The starting design is a 116-residue nanobody that lays its CDR3 loop along a strand of its target, a TIL domain-containing protein from Zophobas morio.

Target: MDYKFILFLILFSIIWKTSTAIECGENEEPTDCLDPCLPTCLQPYHVTCNFFVCNEGCQCKPGFLRSGPGESCIAPTECGAYCLENQEYTSCGSECPDTCTLRNQKCTDNCVMGCYCKKNYILDWLMGECILEESCFLAS

Starting binder: EVQLQASGGGLVQAGGSLRLSCAASRSISRILYTGWYRQAPGKQRELVASIIINGRIKYPDSVKGRFAISRDNAENTVYLQMNSLKPEDTAVYYCNTYIDERTAFWGQGTQVTVSS

Co-folded model of the target and the binder:
């Protein structure tokens, strides 16, 4: 039995094992079709996303969401620690908050946990940033 | 249905420039937002430029001053001018567009490779 051949197979297996799979972080799982429009703590709103090409990657396990785009996966009740300076956590926010471009929408009474604009702030658009309300029509 | 196509990628030496374009397969009556994103192998997709209908433009610090987003309203095409390219800019570049606040379209990406 040629032990050099056996050693090559073992080394090949070790090398292949370390380079074959995407390692996902805590509370993540691999997926063949990563949805780029999943809600986050900072952007808890649902949008319809027409995605042409599936990309593999890591998504949050069921019951978790990202604290922000490209950030770690956490429990929704923990979003408050990640809210931005102009945001605050609520366990019962609107699915259709007011934005500079769209006001007084009617949607379901379902509560959505996440970070929402503080008083006197408003989203410049649904997936944008919380800005001062008086800034809605100012170019930056 | 609307499909976006990002194009203009390629191989370029460090310090070089590329101009990417994001075009729709058919006419879109209104574009609320266009974003350019990139994804390098083993990394999360990240925003590199965006423009909304009111003219507000956003860049992350990693590309500010080197990348410029612009919009041709007559052709409903959005461009990303990339100057002073670095090897760390190597990625697949994607664009998306929102036609209203809840409806997004994504498209196939274009590979950008920056050699040292």
């Amino acid at each position: 039995m040629d032990y050099k051949f056996i050693l090559f197979l073992i080394l090949f297996s070790i090398i292949w094992k370390t380079s074959t799979a995407i390692e996902c972080g805590e509370n993540e799982e691999p997926t063949d079709c990563l949805d780029p429009c999943l809600p986050t703590c900072l952007q808890p709103y649902h949008v319809t996303c027409n995605f042409f090409v599936c990309n593999e990657g890591c998504q949050c396990k069921p019951g978790f969401l990202r604290s922000g785009p490209g950030e770690s996966c956490i429990a929704p009740t923990e979003c408050g620690a990640y809210c931005l300076e102009n945001q605050e956590y609520t366990s019962c926010g609107s699915e259709c908050p007011d934005t500079c471009t769209l006001r007084n929408q009617k949607c379901t009474d379902n509560c959505v946990m996440g970070c929402y604009c503080k008083k006197n702030y408003i989203l410049d658009w649904l997936m944008g940033e919380c800005i001062l309300e008086e800034s809605c029509f100012l170019a930056s | 249905e609307v499909q976006l196509q990002a194009s203009g990628g390629g191989l370029v030496q460090a310090g070089g420039s590329l101009r990417l374009s994001c075009a729709a397969s058919r006419s879109i009556s209104r574009i609320l937002y266009t974003g350019w994103y990139r994804q390098a192998p083993g990394k999360q997709r990240e925003l590199v430029a965006s423009i909304i209908i009111n003219g507000r433009i956003k860049y992350p610090d990693s590309v500010k001053g080197r990348f410029a987003i612009s919009r041709d309203n007559a052709e409903n095409t959005v461009y990303l001018q990339m100057n002073s390219l670095k090897p760390e800019d190597t990625a697949v570049y994607y664009c998306n567009t929102y036609i209203d606040e809840r409806t997004a379209f994504w498209g196939q990406g274009t590979q950008v490779t920056v050699s040292s």

All structures here are modeled, and the effects on binding are estimates that no experiment has tested. Numbering runs sequentially along each chain, without an antibody scheme.

Binder Arg102, Ala104 and Trp106 pair their backbone with that of target Thr48 and Asn50. Binder Tyr33, Ile52, Tyr98 and Glu101 gather around target Trp125, while binder Arg56 and Lys58 form salt bridges with target Asp124 and Glu129, respectively.

## Candidate 1: R102N+A104Y

The predicted interaction between the target and the R102N+A104Y variant suffers badly. Both positions sit in the paired stretch of CDR3, where Arg102 also hydrogen-bonds to the backbone of target His46 and Glu95. Asparagine may lack that reach, and tyrosine may crowd the pairing, but the variant has no reliable pose to check.

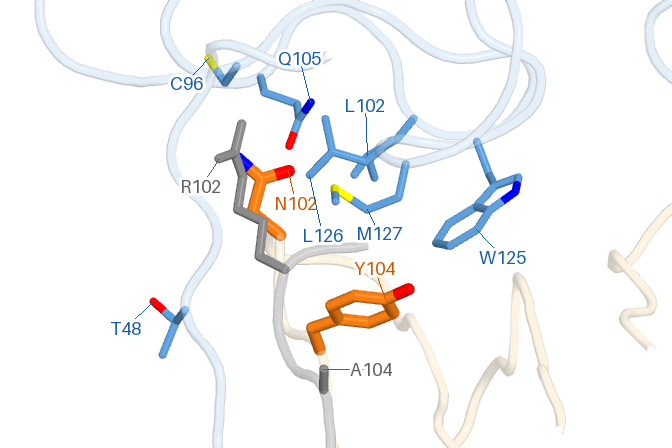
R102N+A104Y is shown near target Thr48, Trp125 and Leu126, with old side chains gray, new ones orange and target residues blue. Here and below, any dashes link polar atoms that lie close in one sampled model; only those that persist from model to model count as bonds in the text.

## Candidate 2: N54R+A104Y

As a variant of the running best, N54R+A104Y is predicted to be a much weaker binder. Asn54 in CDR2 only grazes target Cys136, Leu138 and Ala139, and the variant cannot be placed with confidence. A bulky ring at binder position 104 is again a suspect, though the new arginine could also contribute.

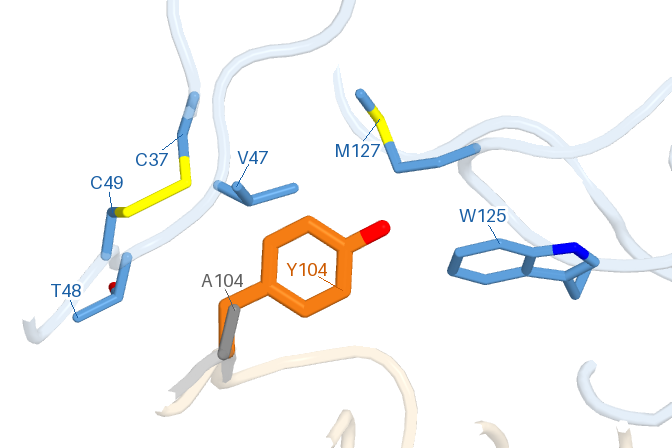
A104Y is shown with target Cys37, Val47, Thr48 and Cys49.

## Candidate 3: Y98I+R102A

Following Y98I+R102A, this binder is expected to hold the target far less tightly. In CDR3, Tyr98 rests against target Val47, Trp125 and Met127, and Arg102 against target Leu126. No convincing complex emerges, plausibly because the smaller side chains leave this hydrophobic patch poorly covered and give up arginine's hydrogen bonds.

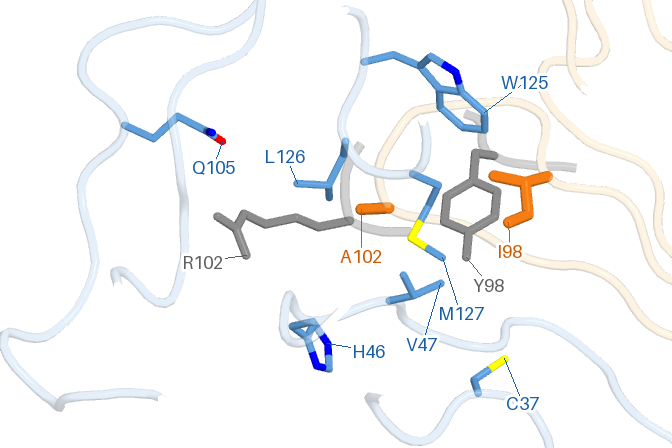
Y98I+R102A appears among target His46, Val47, Trp125, Leu126 and Met127.

## Candidate 4: Y33W+Y98R

Per the model, Y33W+Y98R probably lowers affinity sharply. Both binder tyrosines touch target Trp125. Tryptophan needs more room in CDR1, while arginine brings a charge to a largely nonpolar surface. Either could disrupt the fit, but the new contacts are too uncertain to tell.

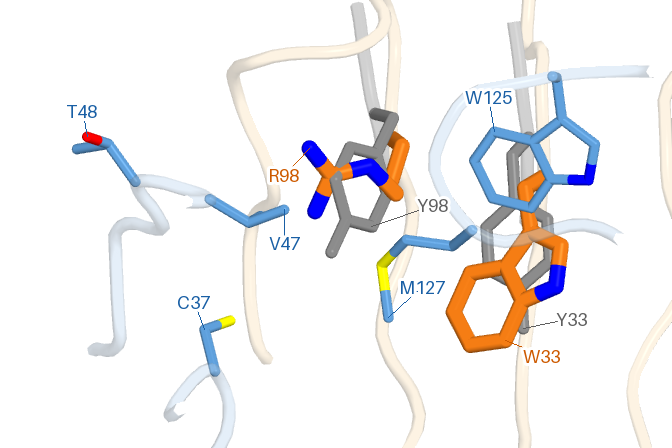
Y33W+Y98R is drawn beside target Val47, Trp125 and Met127.

## Candidate 5: Y33R+R56P

With Y33R+R56P, the modeled interaction suffers severely. The binder gives up a ring against target Trp125, along with the arginine that reaches target Asp124 and the backbone of Leu138. Proline cannot form a salt bridge and may distort CDR2, although there is no dependable pose to confirm this.

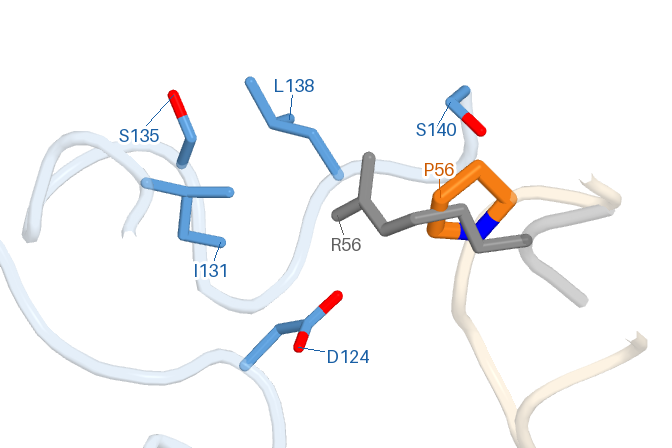
R56P is laid onto the earlier design's pose near target Asp124, Ser135 and Leu138.

## Candidate 6: I52T+R56K

The I52T+R56K variant is a stronger predicted binder than the running best. In CDR2, Lys56 keeps the salt bridge to target Asp124 and trades the bond to target Leu138 for a bridge to Glu129. The smaller Thr52 only brushes target Trp125, where isoleucine packed against it.

Elsewhere, binder Gln44 and Arg45 gain contacts with target Cys58 and Pro36, while CDR3 loses some contact with target Leu126 and Asn50. Better charge pairing may explain the gain, but neither change is tested alone. Both carry forward.

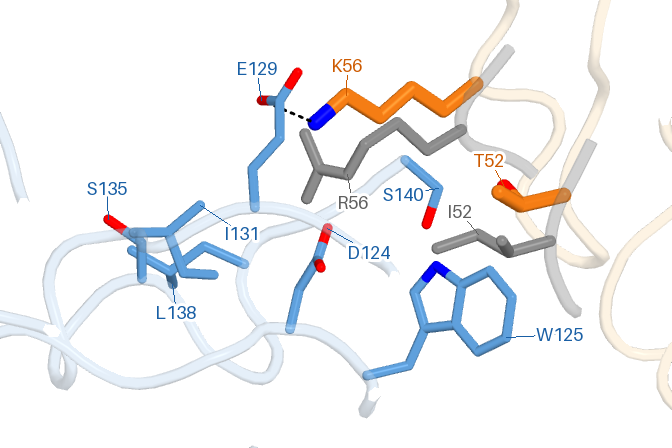
I52T+R56K is shown with target Asp124, Trp125 and Glu129.

## Candidate 7: E101L+R102L

After E101L+R102L, the binder is predicted to grip far less tightly. Its Glu101 hydrogen-bonds to target Thr99, Thr101 and the Leu126 backbone, and its Arg102 to the backbone of target His46. Leucine side chains can pack but cannot make these bonds, which may be why no clear binding arrangement appears.

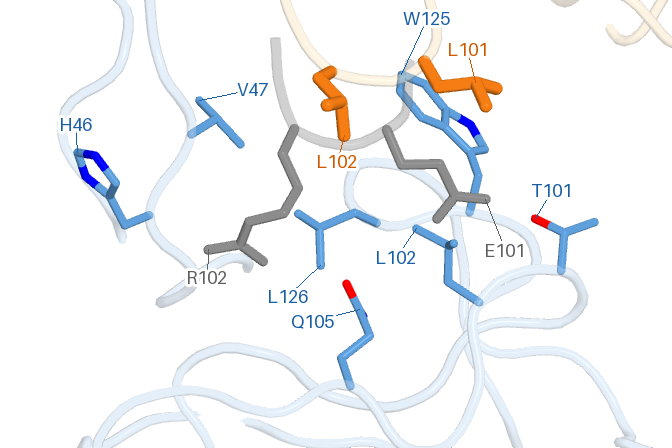
E101L+R102L is overlaid on the earlier design's pose beside target His46, Thr101 and Leu126.

## Candidate 8: K56R+E101R

According to the model, K56R+E101R probably causes a large drop in affinity. Binder Arg56 keeps the bridge to target Asp124 and reaches the Ser135 backbone, but loses Glu129. Binder Arg101 finds no stable partner, and the pose shifts. A long, positive hydrogen-bond donor seems ill suited to a site that held an acceptor, though undoing Lys56 may cost something too.

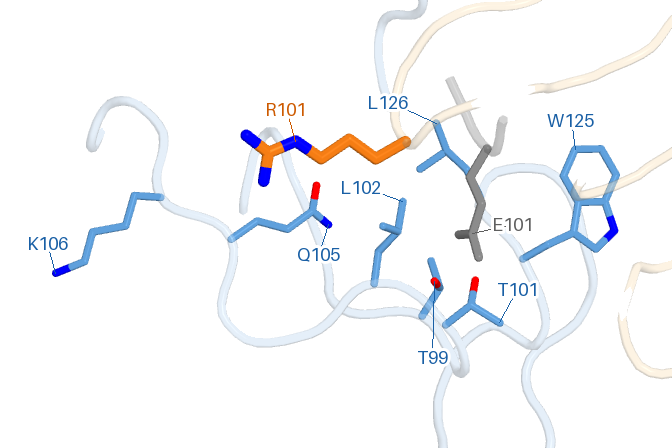
E101R is drawn with target Thr99, Thr101, Trp125 and Leu126.

## Candidate 9: Y33L+A104P

The computed interaction between the target and Y33L+A104P deteriorates greatly. Binder Ala104 pairs with target Thr48 and Asn50 through its backbone, and proline lacks the amide hydrogen such pairing uses. Leucine also removes a ring from beside target Trp125. Without a trustworthy pose, both explanations remain inferences.

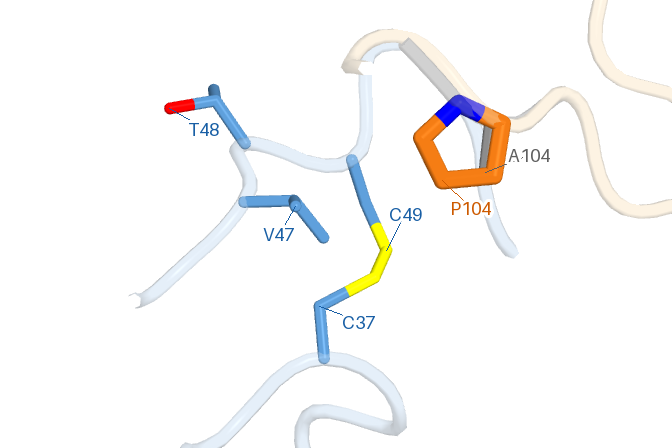
A104P appears beside target Cys37, Val47, Thr48 and Cys49.

## Candidate 10: T34S+A104T

Compared with the running best, T34S+A104T is predicted to be a stronger binder. Its Thr104 preserves the backbone pairing, packs against target Cys49 and regains a hydrogen bond to target Asn50. Next door, binder Thr103 now meets target Thr48.

Threonine's branched side chain favors extended strands, so it plausibly suits this stretch. Position 34 in CDR1 has no lasting target contact before or after, though an indirect effect is possible. Both changes carry forward.

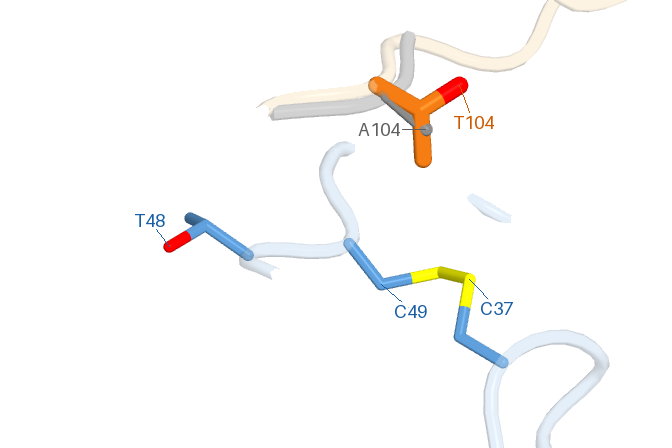
A104T is shown with target Cys37, Thr48 and Cys49.

## Candidate 11: E101D+F105P

Following E101D+F105P, binding is expected to be far looser. Aspartate keeps the charge but shortens the reach toward target Thr99 and Leu126. Proline removes the ring lying against target Asn50 and Phe51, and may kink the paired end of CDR3. The variant's placement is too uncertain to separate these effects.

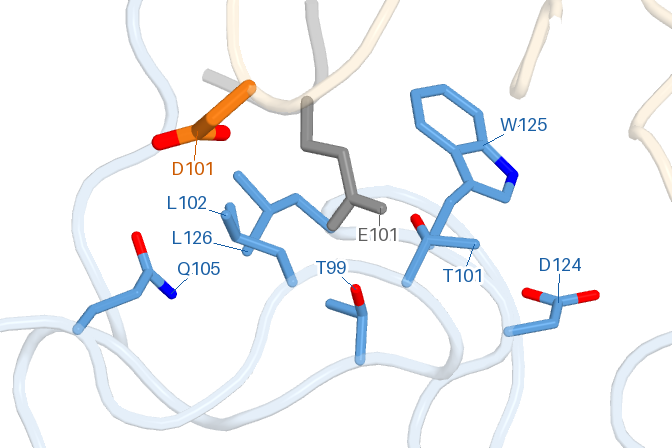
E101D is drawn among target Thr99, Thr101, Leu102 and Leu126.

## Candidate 12: Y33H+E101R

Per the model, Y33H+E101R probably cuts affinity steeply. Histidine offers target Trp125 a smaller, more polar ring, and arginine again reverses the charge facing target Thr99 and Thr101. No credible pose results, perhaps because packing and hydrogen bonding weaken together.

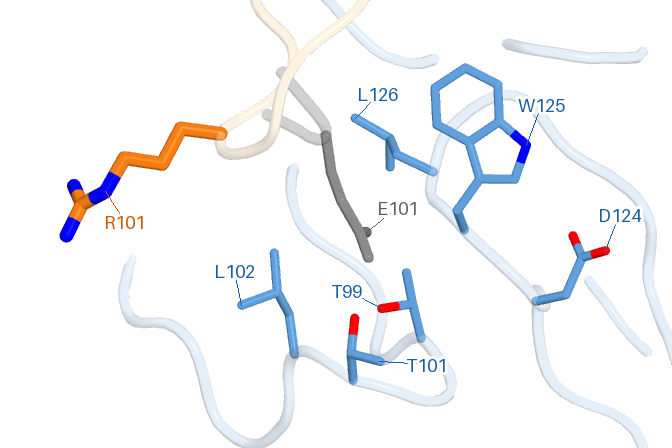
E101R is placed on the earlier design's pose near target Thr99, Thr101 and Trp125.

## Candidate 13: E101D+F105H

The target's predicted interaction with E101D+F105H suffers heavily. Binder Asp101 still bonds to target Thr99 and Thr101, but loses the bond to the Leu126 backbone and the packing against Thr99, Leu102 and Trp125. Binder His105 touches target Asn50 but not Phe51, and framework contacts with target Val53, Asn55 and Cys58 drop away. This suggests that length matters at binder position 101, even with the charge preserved.

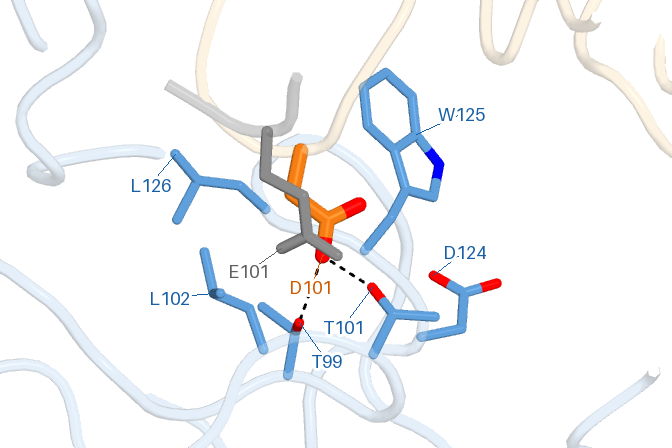
E101D is shown beside target Thr99, Thr101, Leu102, Trp125 and Leu126.

## Candidate 14: Y33K+E101P

As a variant of the running best, Y33K+E101P is a far weaker binder in the model. Lysine replaces a flat ring beside target Trp125 with a flexible, charged chain, and proline removes the carboxylate that bonds to target Thr99 and Thr101. Either loss could explain why no well-defined complex is found.

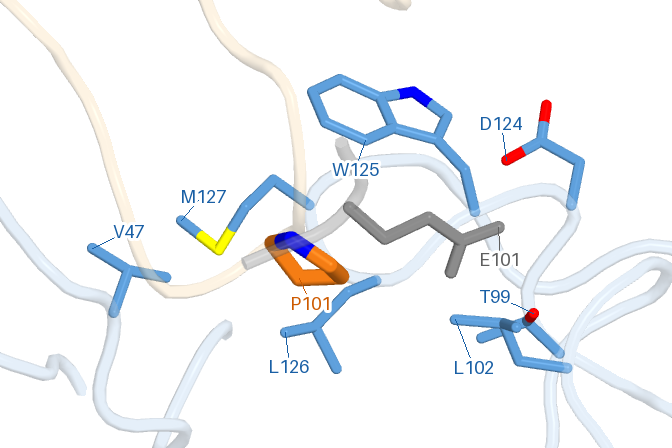
E101P is superimposed on the earlier design's pose with target Thr99, Leu102, Trp125 and Leu126.

## Candidate 15: L32M+F105H

Following L32M+F105H, this binder is predicted to bind more tightly. In CDR1, flexible Met32 settles against target Trp125, which leucine hardly reached. Binder His105 retains ring packing against target Asn50 and Phe51 and adds a hydrogen bond to Asn50, although binder Gln44 lets go of target Cys58, Arg66 and Gly70.

Either change could supply the gain, and both are kept. Histidine's presence here also points to E101D as the likelier problem in candidate 13.

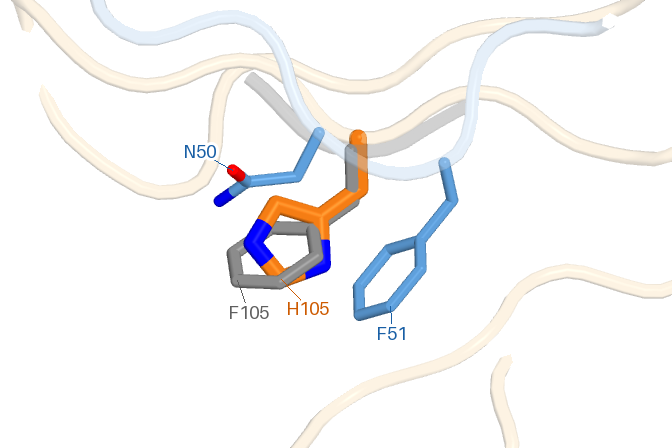
F105H is drawn with target Asn50 and Phe51.

## What this target wants

The overall best is candidate 15, which carries L32M+T34S+I52T+R56K+A104T+F105H. It has a confidently modeled interface and is predicted to bind far better than the start.

Final binder: EVQLQASGGGLVQAGGSLRLSCAASRSISRIMYSGWYRQAPGKQRELVASITINGKIKYPDSVKGRFAISRDNAENTVYLQMNSLKPEDTAVYYCNTYIDERTTHWGQGTQVTVSS

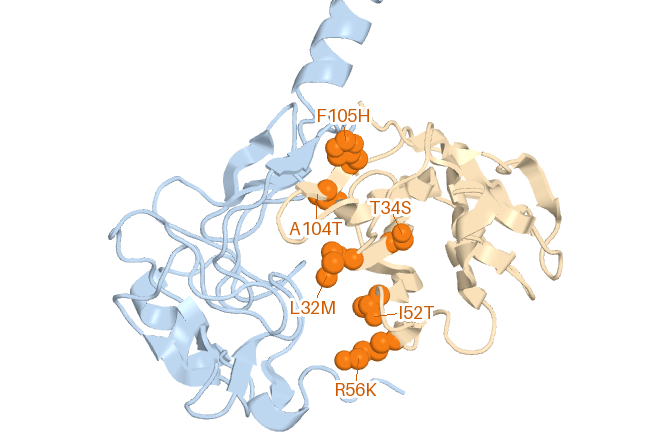
The final complex shows the target in pale blue and the binder in pale orange, with side chains that differ from the start as orange spheres.

The predictions favor an extended binder backbone at positions 102 to 106, paired with target Thr48 and Asn50. Compact threonine suits binder position 104, and a ring that can hydrogen-bond suits 105. Around target Trp125, they favor the nonpolar surfaces of binder Met32, Tyr33 and Tyr98, with Glu101 and Arg102 supplying long side chains that both pack and hydrogen-bond. Lysines at binder positions 56 and 58 complement the nearby acidic patch, both pairing with target Glu129 in the final model.

The predictions disfavor variants that replace binder Tyr33, Tyr98, Glu101 or Arg102, put tyrosine at 104, or introduce proline at the interface. Because every change comes paired with another, these preferences are inferred, but they point toward preserving the central contacts and making modest adjustments around them.